An isoleucine on one of the target's helices lies amid the site studied here, with polar side chains on one side and a proline-containing loop on the other. The target is a SnoaL-like domain-containing protein from Alphaproteobacteria, and the binder is an 80-residue helical minibinder. The structures and binding effects below all come from computation, with nothing measured in the laboratory.

Target sequence: MSTPNSATISAFIHAQVQAWNQRDKKAFLAAYRKIAPGKLTIEYVGRSAPADGWAVLEQMWENTNAIVDIEEVLLSVNGSEAACHNINHMPSRDLKIHTVELYAFDGDDVNVRYFINNN

Starting binder sequence: EELTEEEKEEEKELKELLKRYIAQHFKKYKKENPNLSDKQILLLIGKKFYNAVMDLIGDNDPDFKKRLRRFMRKFAKKLQ

Modelled complex:
């Protein structure tokens, strides 16, 4: 599969957030499988080396899906790359965790770099 | 001890979050631990919920952390 165009990238970003907020694990993983039929790599910048993205997505879901809602603040897509700013909300607390997420799309492969507030 | 109106609302929201967390994990935990009772499974999931919330909050809001610990103790007592 060729590198996705900007419309496809935008649709992916919105779909995976929507699935997360709807607590729909199948749709969440399916959005990633559709855009990354090859290799998915995810890195928590400053905390981990790049790792198998499928294992990272499973951990993300397992640990936090039930207690976090995601608000999309900004999405910028340019060529085969996307940058987004999201806010993770814990509903019972007015807690906001800001993330910046960088996506690089190369054919069937996707690389994701997450920037989360330092400790 | 008597809770403020704000603390009552917080406790209600924590109950709903914990219920959702249990609903997401119970079948898997039961399958992986077939020799544990339902009560034991609920306690295990409660601990996972507690750790997940504590990790998310980090060093923020020490008073909420104290209230969360109290909430989890109440939850554990109800299962005994």
């Amino acid at each position: 599969m060729s590198t996705p165009n900007s419309a496809t990238i935008s649709a992916f970003i919105h779909a995976q957030v929507q699935a997360w907020n709807q607590r729909d694990k199948k749709a969440f993983l399916a959005a990633y499988r559709k855009i990354a039929p090859g290799k998915l790599t995810i890195e928590y910048v400053g905390r981990s080396a790049p790792a198998d993205g499928w294992a990272v997505l499973e951990q993300m879901w397992e640990n936090t899906n039930a207690i976090v809602d995601i608000e999309e603040v900004l999405l910028s897509v340019n060529g085969s790359e996307a940058a987004c700013h999201n806010i993770n909300h814990m509903p019972s607390r007015d807690l906001k965790i800001h993330t910046v997420e960088l996506y690089a799309f190369d054919g069937d492969d996707v690389n994701v770099r997450y920037f989360i507030n330092n400790n | 001890e008597e809770l403020t109106e704000e603390e009552k609302e917080e406790e209600k929201e924590l109950k709903e979050l914990l219920k959702r967390y249990i609903a997401q994990h119970f079948k898997k935990y039961k399958k992986e631990n077939p020799n544990l009772s339902d009560k034991q499974i609920l306690l295990l999931i409660g601990k996972k919920f507690y750790n997940a919330v504590m990790d998310l909050i980090g060093d923020n809001d020490p008073d909420f952390k104290k209230r969360l610990r109290r909430f989890m103790r109440k939850f554990a007592k109800k299962l005994q």

That isoleucine is the target's I67. Every substitution is made in the binder, and each variant is built on the running best and compared with it.

## Variant 1: L17R

L17, in the binder's first helix, rests against the target's S92. What does arginine do in its place?

Prediction: The modelled interface improves, and L17R is carried forward. R17 forms a salt bridge with the target's D69, hydrogen bonds to the backbone of I67, and packs against I67 and P91. The binder's R20 also picks up D69. Arginine probably suits this spot because its stem can lie on nonpolar groups while its charged tip reaches polar partners.

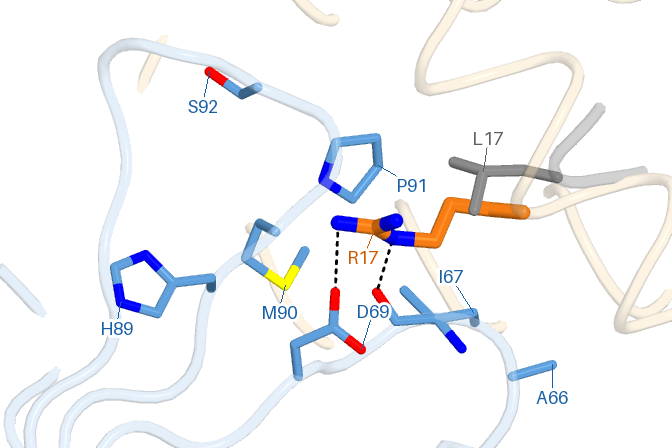
L17R near the target's I67, D69, P91 and S92, with the old side chain gray, the new one orange and target residues blue. These views use one predicted model apiece and draw its polar contacts as dashes; the text follows the consensus of the predictions, so the two can differ.

## Variant 2: E6T

Near the start of the first helix, the binder's E6 only grazes the target's R93. How does threonine compare?

Prediction: Predicted affinity is essentially unchanged, and the running best stands. T6 has no lasting contact with the target, which suggests that this position is peripheral.

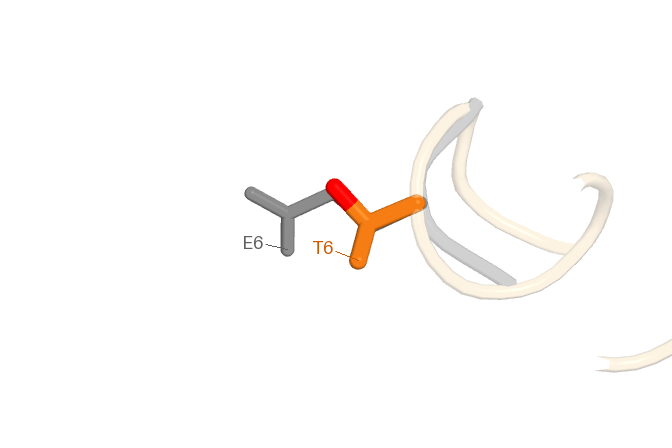
E6T, with no target residue near enough to be drawn.

## Variant 3: R20F

The binder's R20, in the first helix, bridges to the target's D69, packs on A66 and hydrogen bonds to its backbone. It also lies against the target's R23, a like charge. What follows from phenylalanine here?

Prediction: The variant is expected to be a weaker binder and is set aside. F20 scarcely reaches the target's R23 or A66, and the binder's Q24 loses its packing on A66. The ring seems to give up arginine's polar bonds without finding a snug fit in return.

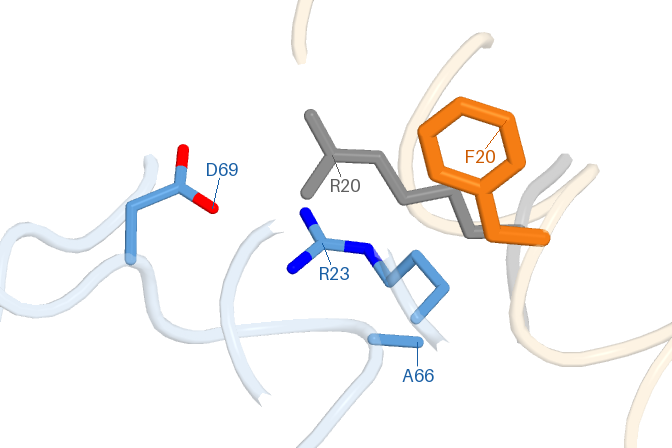
R20F beside the target's R23, A66 and D69.

## Variant 4: E10T and V53R

The binder's E10, in the first helix, brushes the target's P91, S92 and R93. V53, in the second helix, packs against the target's I67. How do threonine and arginine fare together?

Prediction: The modelled interface deteriorates sharply, and neither substitution is kept. The complex cannot be placed with confidence, so there are no new contacts to interpret. A long, charged side chain could be hard to accommodate against I67, but its effect cannot be separated from that of E10T.

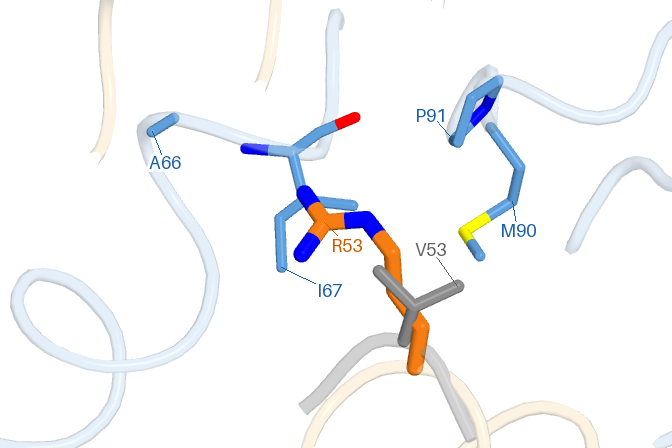
V53R laid onto the earlier design's pose, near the target's A66, I67, M90 and P91.

## Variant 5: A52Y

A52, in the binder's second helix, makes only glancing contact with the target's N63 and I67. What happens with tyrosine?

Prediction: Predicted affinity falls steeply, so alanine stays. Y52 packs against the target's N63 and hydrogen bonds to it, but the binder's K48 loses its own hydrogen bond to N63 and its packing on E62. The large ring may crowd an area that a neighbor already serves.

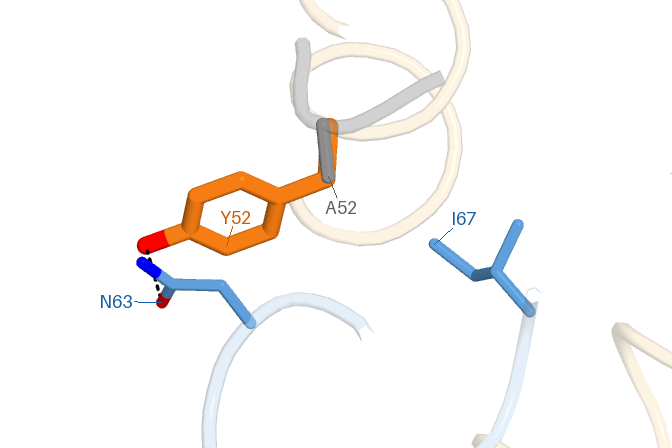
A52Y next to the target's N63 and I67.

## Variant 6: E10K and L14S

In the binder's first helix, E10 skims the target's P91 to R93 loop, while L14 packs on P91. What comes of lysine at 10 and serine at 14?

Prediction: The pair is predicted to impair binding severely and is dropped. K10 gains a salt bridge with the target's D94, but S14 hardly meets P91. Farther away, the binder's K48 loses its salt bridge with E62. Losing the nonpolar cover on the proline is a plausible cost, though neither substitution is tested alone.

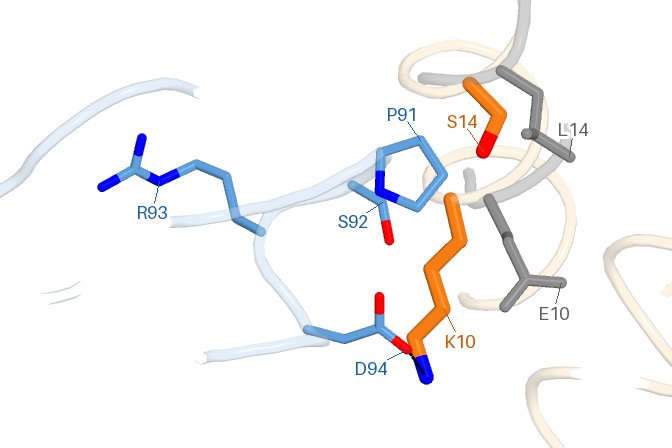
E10K and L14S alongside the target's P91, S92, R93 and D94.

## Variant 7: R17F

The binder's R17 packs on the target's I67 and P91, bonds to the I67 backbone and pairs with D69. How does an aromatic ring behave here?

Prediction: This is expected to be a much weaker binder, and arginine remains. F17 packs against the target's A66, I67 and P91, but it can supply neither the hydrogen bond nor the salt bridge. Packing alone appears to be a poor replacement for those polar interactions.

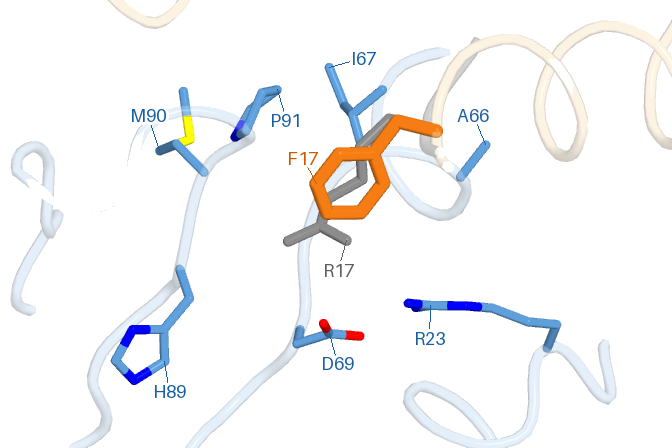
R17F among the target's A66, I67, D69 and P91.

## Variant 8: E10L and L14H

The binder's E10 sits at the fringe of the target's P91 to R93 loop, and L14 lies on P91. What is the effect of leucine at 10 with histidine at 14?

Prediction: The modelled interface deteriorates greatly, and the running best is unchanged. L10 packs on the target's S92 and H14 still meets P91, so the local contacts do not explain the result. Elsewhere, the salt bridges from the binder's R20 to D69 and from its K48 to E62 disappear, perhaps reflecting a change in how the helices sit.

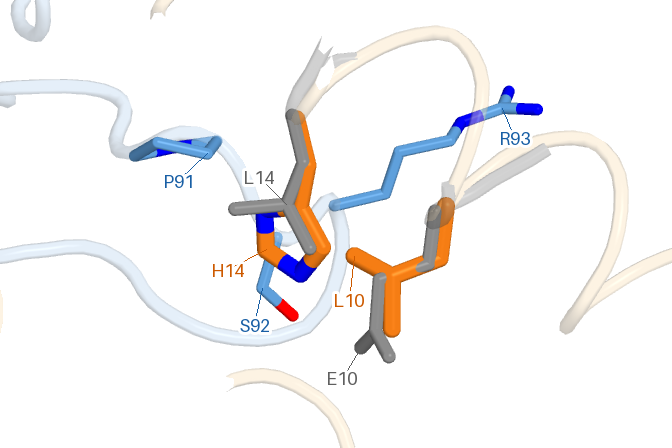
E10L and L14H by the target's P91, S92 and R93.

## Variant 9: A52Y and D61N

The binder's A52 lightly touches the target's N63 and I67. D61, in the loop after the second helix, hydrogen bonds to the target's S92 and lies near the like-charged D94. How does tyrosine at 52 fare with asparagine at 61?

Prediction: Predicted affinity falls, and the pair is not adopted. Y52 again packs on and bonds to the target's N63, while N61 rests on L95. The binder's R20 loses its hold on A66. The setback is smaller than with A52Y alone, so D61N may offset part of it, possibly by removing repulsion with D94.

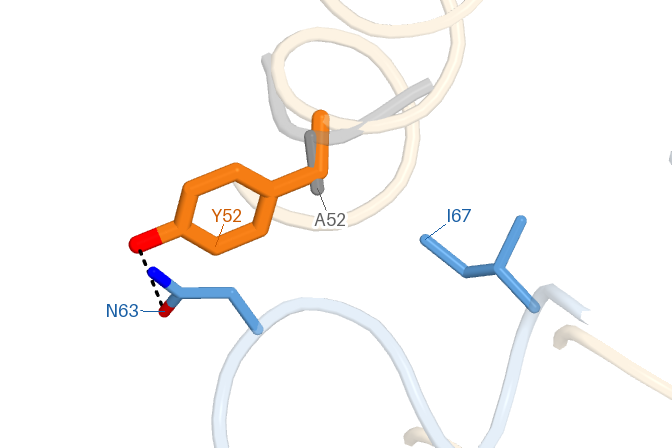
A52Y with the target's N63 and I67.

## Variant 10: Y21F

Y21, in the binder's first helix, packs against the target's A66 and I67. What does removing its hydroxyl group do?

Prediction: The substitution is predicted to improve binding, and Y21F joins the running best. F21 keeps the same packing, and the binder's N60 gains a contact with the target's N118. The contacts offer no clear explanation. One possibility is that the hydroxyl, which has no steady partner on the target in the preceding design, is costly to take out of water.

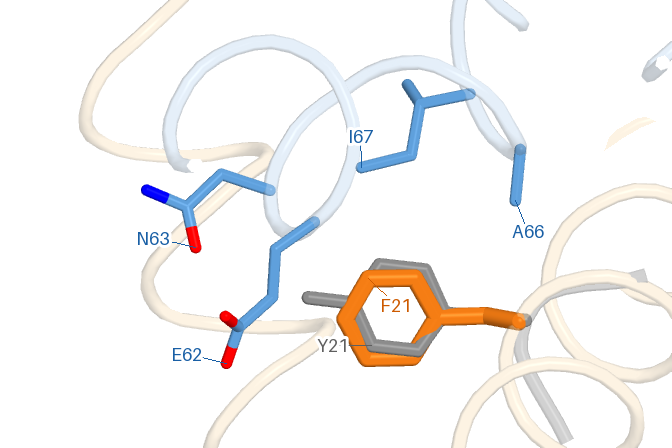
Y21F facing the target's E62, N63, A66 and I67.

## Variant 11: L56F

L56, in the binder's second helix, nestles among the target's T64, I67, M90 and I97. How does this largely nonpolar patch respond to phenylalanine?

Prediction: The modelled interface deteriorates, so leucine is retained. F56 keeps the target's T64, M90 and I97 and reaches V68 and N88, but loses I67. The branched leucine probably matches the shape of this patch better than a larger, flat ring.

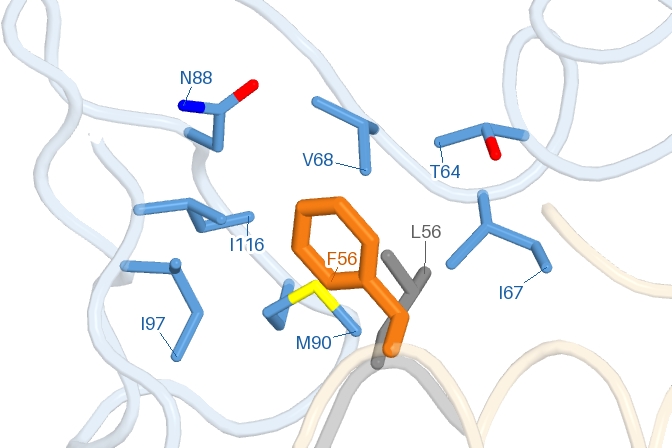
L56F among the target's T64, I67, V68, N88, M90 and I97.

## Variant 12: E6D and A52M

In the running best, the binder's E6 rests on the target's R93, and A52 just brushes N63 and I67. What changes with aspartate at 6 and methionine at 52?

Prediction: Predicted affinity holds about level, and the pair is not carried forward. D6 still meets the target's R93 and M52 packs on N63, while a few contacts elsewhere fade, including the binder's R20 bond to the A66 backbone. Flexible methionine may fit more easily than tyrosine, although it is tried only in this pair.

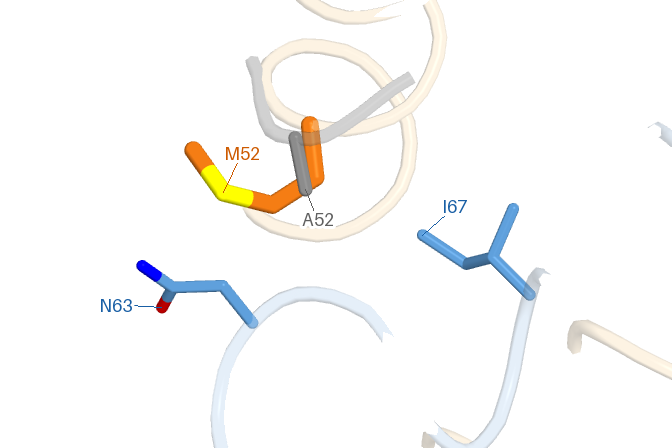
A52M close to the target's N63 and I67.

## Variant 13: R17L

The binder's R17 now hydrogen bonds to the backbones of the target's I67 and H89, packs on I67 and P91, and bridges to D69. What happens if leucine returns with F21 in place?

Prediction: The variant is expected to be a weaker binder, and R17 stays. L17 packs on the target's I67 and M90 without any polar bonds, and the binder's E13 and L14 slide from P91 to S92. Arginine may therefore help position the first helix as well as attach it.

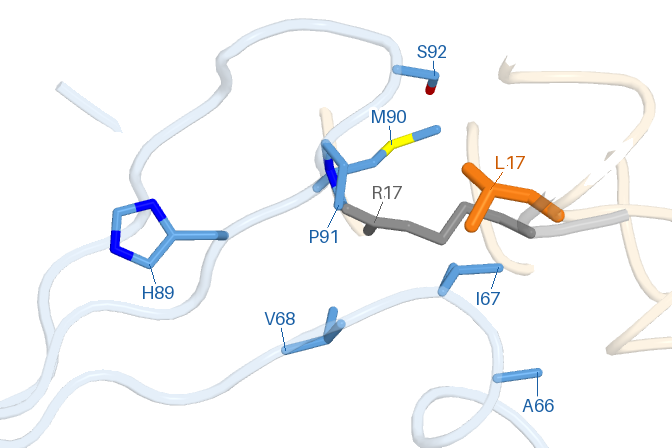
R17L near the target's I67, H89, M90, P91 and S92.

## Variant 14: K48R

K48, in the binder's second helix, lies against the target's E62, forms a salt bridge with it and hydrogen bonds to N63. How does arginine compare?

Prediction: There is no appreciable change in the modelled interface, and lysine is kept. R48 preserves both the salt bridge and the hydrogen bond, which likely explains why either positive side chain serves.

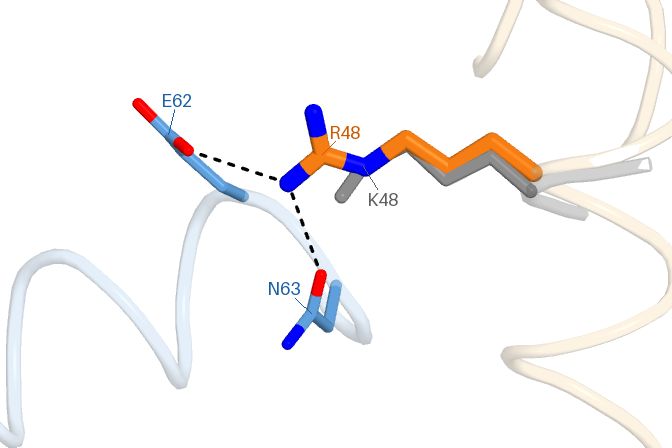
K48R opposite the target's E62 and N63.

## Variant 15: R17K and F21Y

The binder's R17 engages the target's D69, I67 and P91, along with the H89 backbone, while F21 packs on A66 and I67. What results from lysine at 17 and tyrosine at 21?

Prediction: Together they are predicted to impair binding, and both are discarded. K17 keeps the salt bridge and packing, but loses the backbone hydrogen bonds and sits near the target's positive R23. Y21 bonds to the backbone of the target's N63. Lysine may be an incomplete substitute for arginine, but F21Y also undoes an earlier gain and could account for the decline.

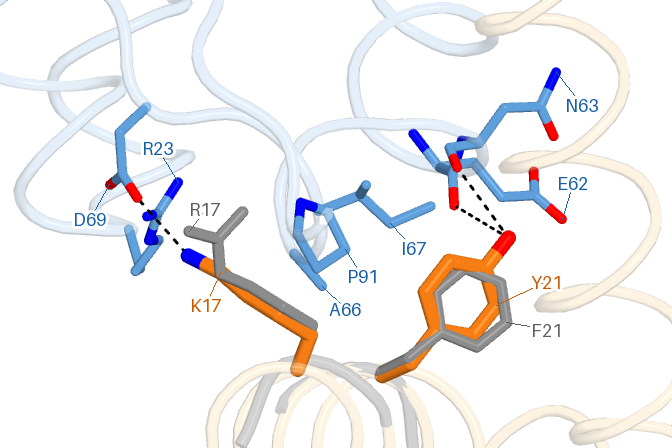
R17K and F21Y with the target's R23, N63, A66, I67, D69 and P91.

## Variant 16: R20V and A52S

The binder's R20 contacts the target's A66 and pairs with D69, while pressing close to the like-charged R23. A52 has only slight contact with the target's N63 and I67. How do valine at 20 and serine at 52 work out?

Prediction: Predicted affinity rises, and both substitutions enter the running best. V20 packs on the target's A66, and S52 hydrogen bonds to the N63 backbone. The binder's R17 trades its bond to the H89 backbone for one to the A66 backbone and now lies near R23.

Valine may ease the crowding of positive charges, while serine adds a bond with little bulk. Since R20F also removes the charge and fares worse, charge relief is unlikely to be the whole story. Neither substitution can be credited separately.

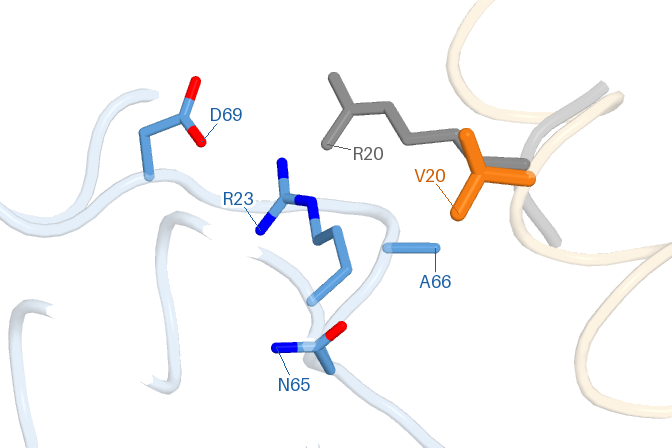
R20V beside the target's R23, N65, A66 and D69.

## Variant 17: H25K and I57A

H25, in the binder's first helix, packs on the target's E62 and bonds to its backbone. I57, in the second helix, packs on the target's L95. What do lysine at 25 and alanine at 57 bring?

Prediction: The modelled interface deteriorates markedly, and the pair is left behind. The binder shifts on the target, with K25 forming a salt bridge to E62 and A57 meeting I97 and N118. The binder's R17 loses its packing on I67 and P91, and V20 leaves A66. Either original residue, or both, may help hold the binder in position.

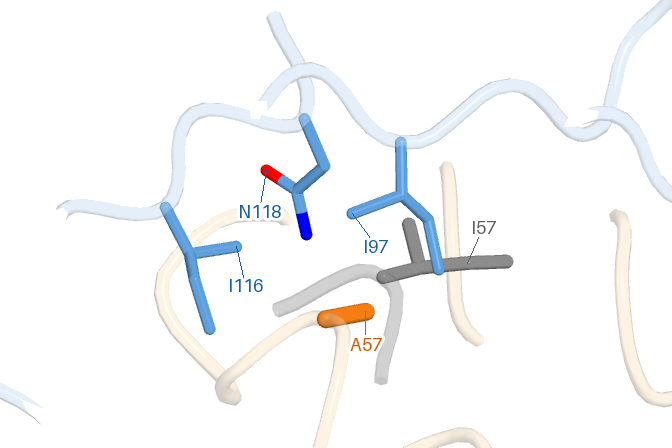
I57A with the old binder laid onto the new pose, near the target's I97, I116 and N118.

## Variant 18: K28E and F49I

K28, in the binder's first helix, forms a salt bridge with the target's E62. F49, in the second helix, packs on the target's I67. What follows from glutamate at 28 and isoleucine at 49?

Prediction: A far weaker binder is expected, so neither is kept. No reliable arrangement of the complex emerges. Glutamate would put a negative charge near the target's E62, and isoleucine might cover I67 less well than the ring does, but their shares of the loss are unknown.

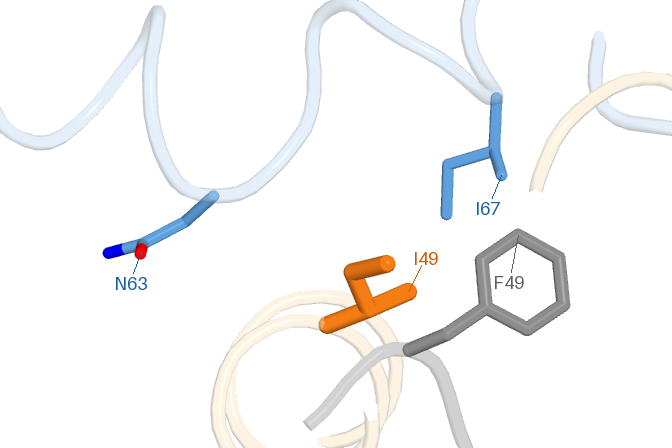
F49I by the target's N63 and I67.

## Variant 19: K28R

The binder's K28 pairs with the target's E62. What if the positive charge comes from arginine?

Prediction: Predicted affinity stays much the same, and the running best keeps lysine. R28 forms the same salt bridge, suggesting that the charge matters more here than the shape that carries it.

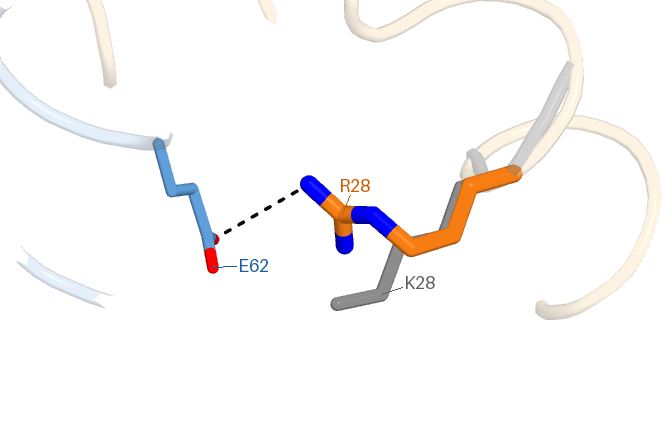
K28R with the target's E62.

## The resulting design

The overall best is variant 16, which carries L17R, R20V, Y21F and A52S. It is predicted to bind far better than the starting design, and its interface is modelled with confidence.

Final binder sequence: EELTEEEKEEEKELKERLKVFIAQHFKKYKKENPNLSDKQILLLIGKKFYNSVMDLIGDNDPDFKKRLRRFMRKFAKKLQ

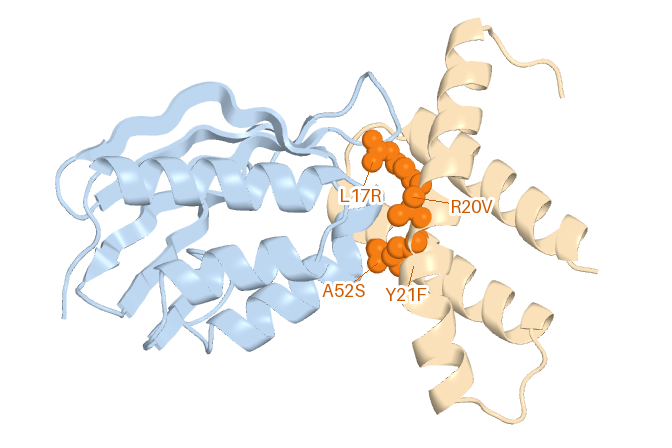
The whole final complex, with the target pale blue, the binder pale orange and side chains that differ from the start shown as orange spheres.

## What this target wants

The predictions favor a nonpolar center with well-placed polar groups around it. The binder's F49, V53 and L56 cover the target's I67, and L56 also reaches T64, M90 and I97, where leucine does better than phenylalanine. The binder's L14 on P91 and I57 on L95 extend this packing, though positions 14, 49, 53 and 57 are changed only in pairs.

The clearest polar preference is arginine at binder position 17, which combines packing with backbone hydrogen bonds and a salt bridge to the target's D69. Near the target's A66 and N63, the predictions favor phenylalanine over tyrosine at binder position 21, and valine at 20 together with serine at 52. The target's E62 is met by positive side chains at binder positions 28 and 48, where lysine and arginine do about equally well. Position 6 appears to matter little.

The predictions argue against purely nonpolar side chains at binder position 17 and against the aromatic rings tried at 20, 52 and 56. Paired variants also urge caution about reversing the charge at 28, placing a charge at 53 or trimming the nonpolar side chains at 14 and 57. A new hydrogen bond or salt bridge is favored only when it fits with the rest of the interface.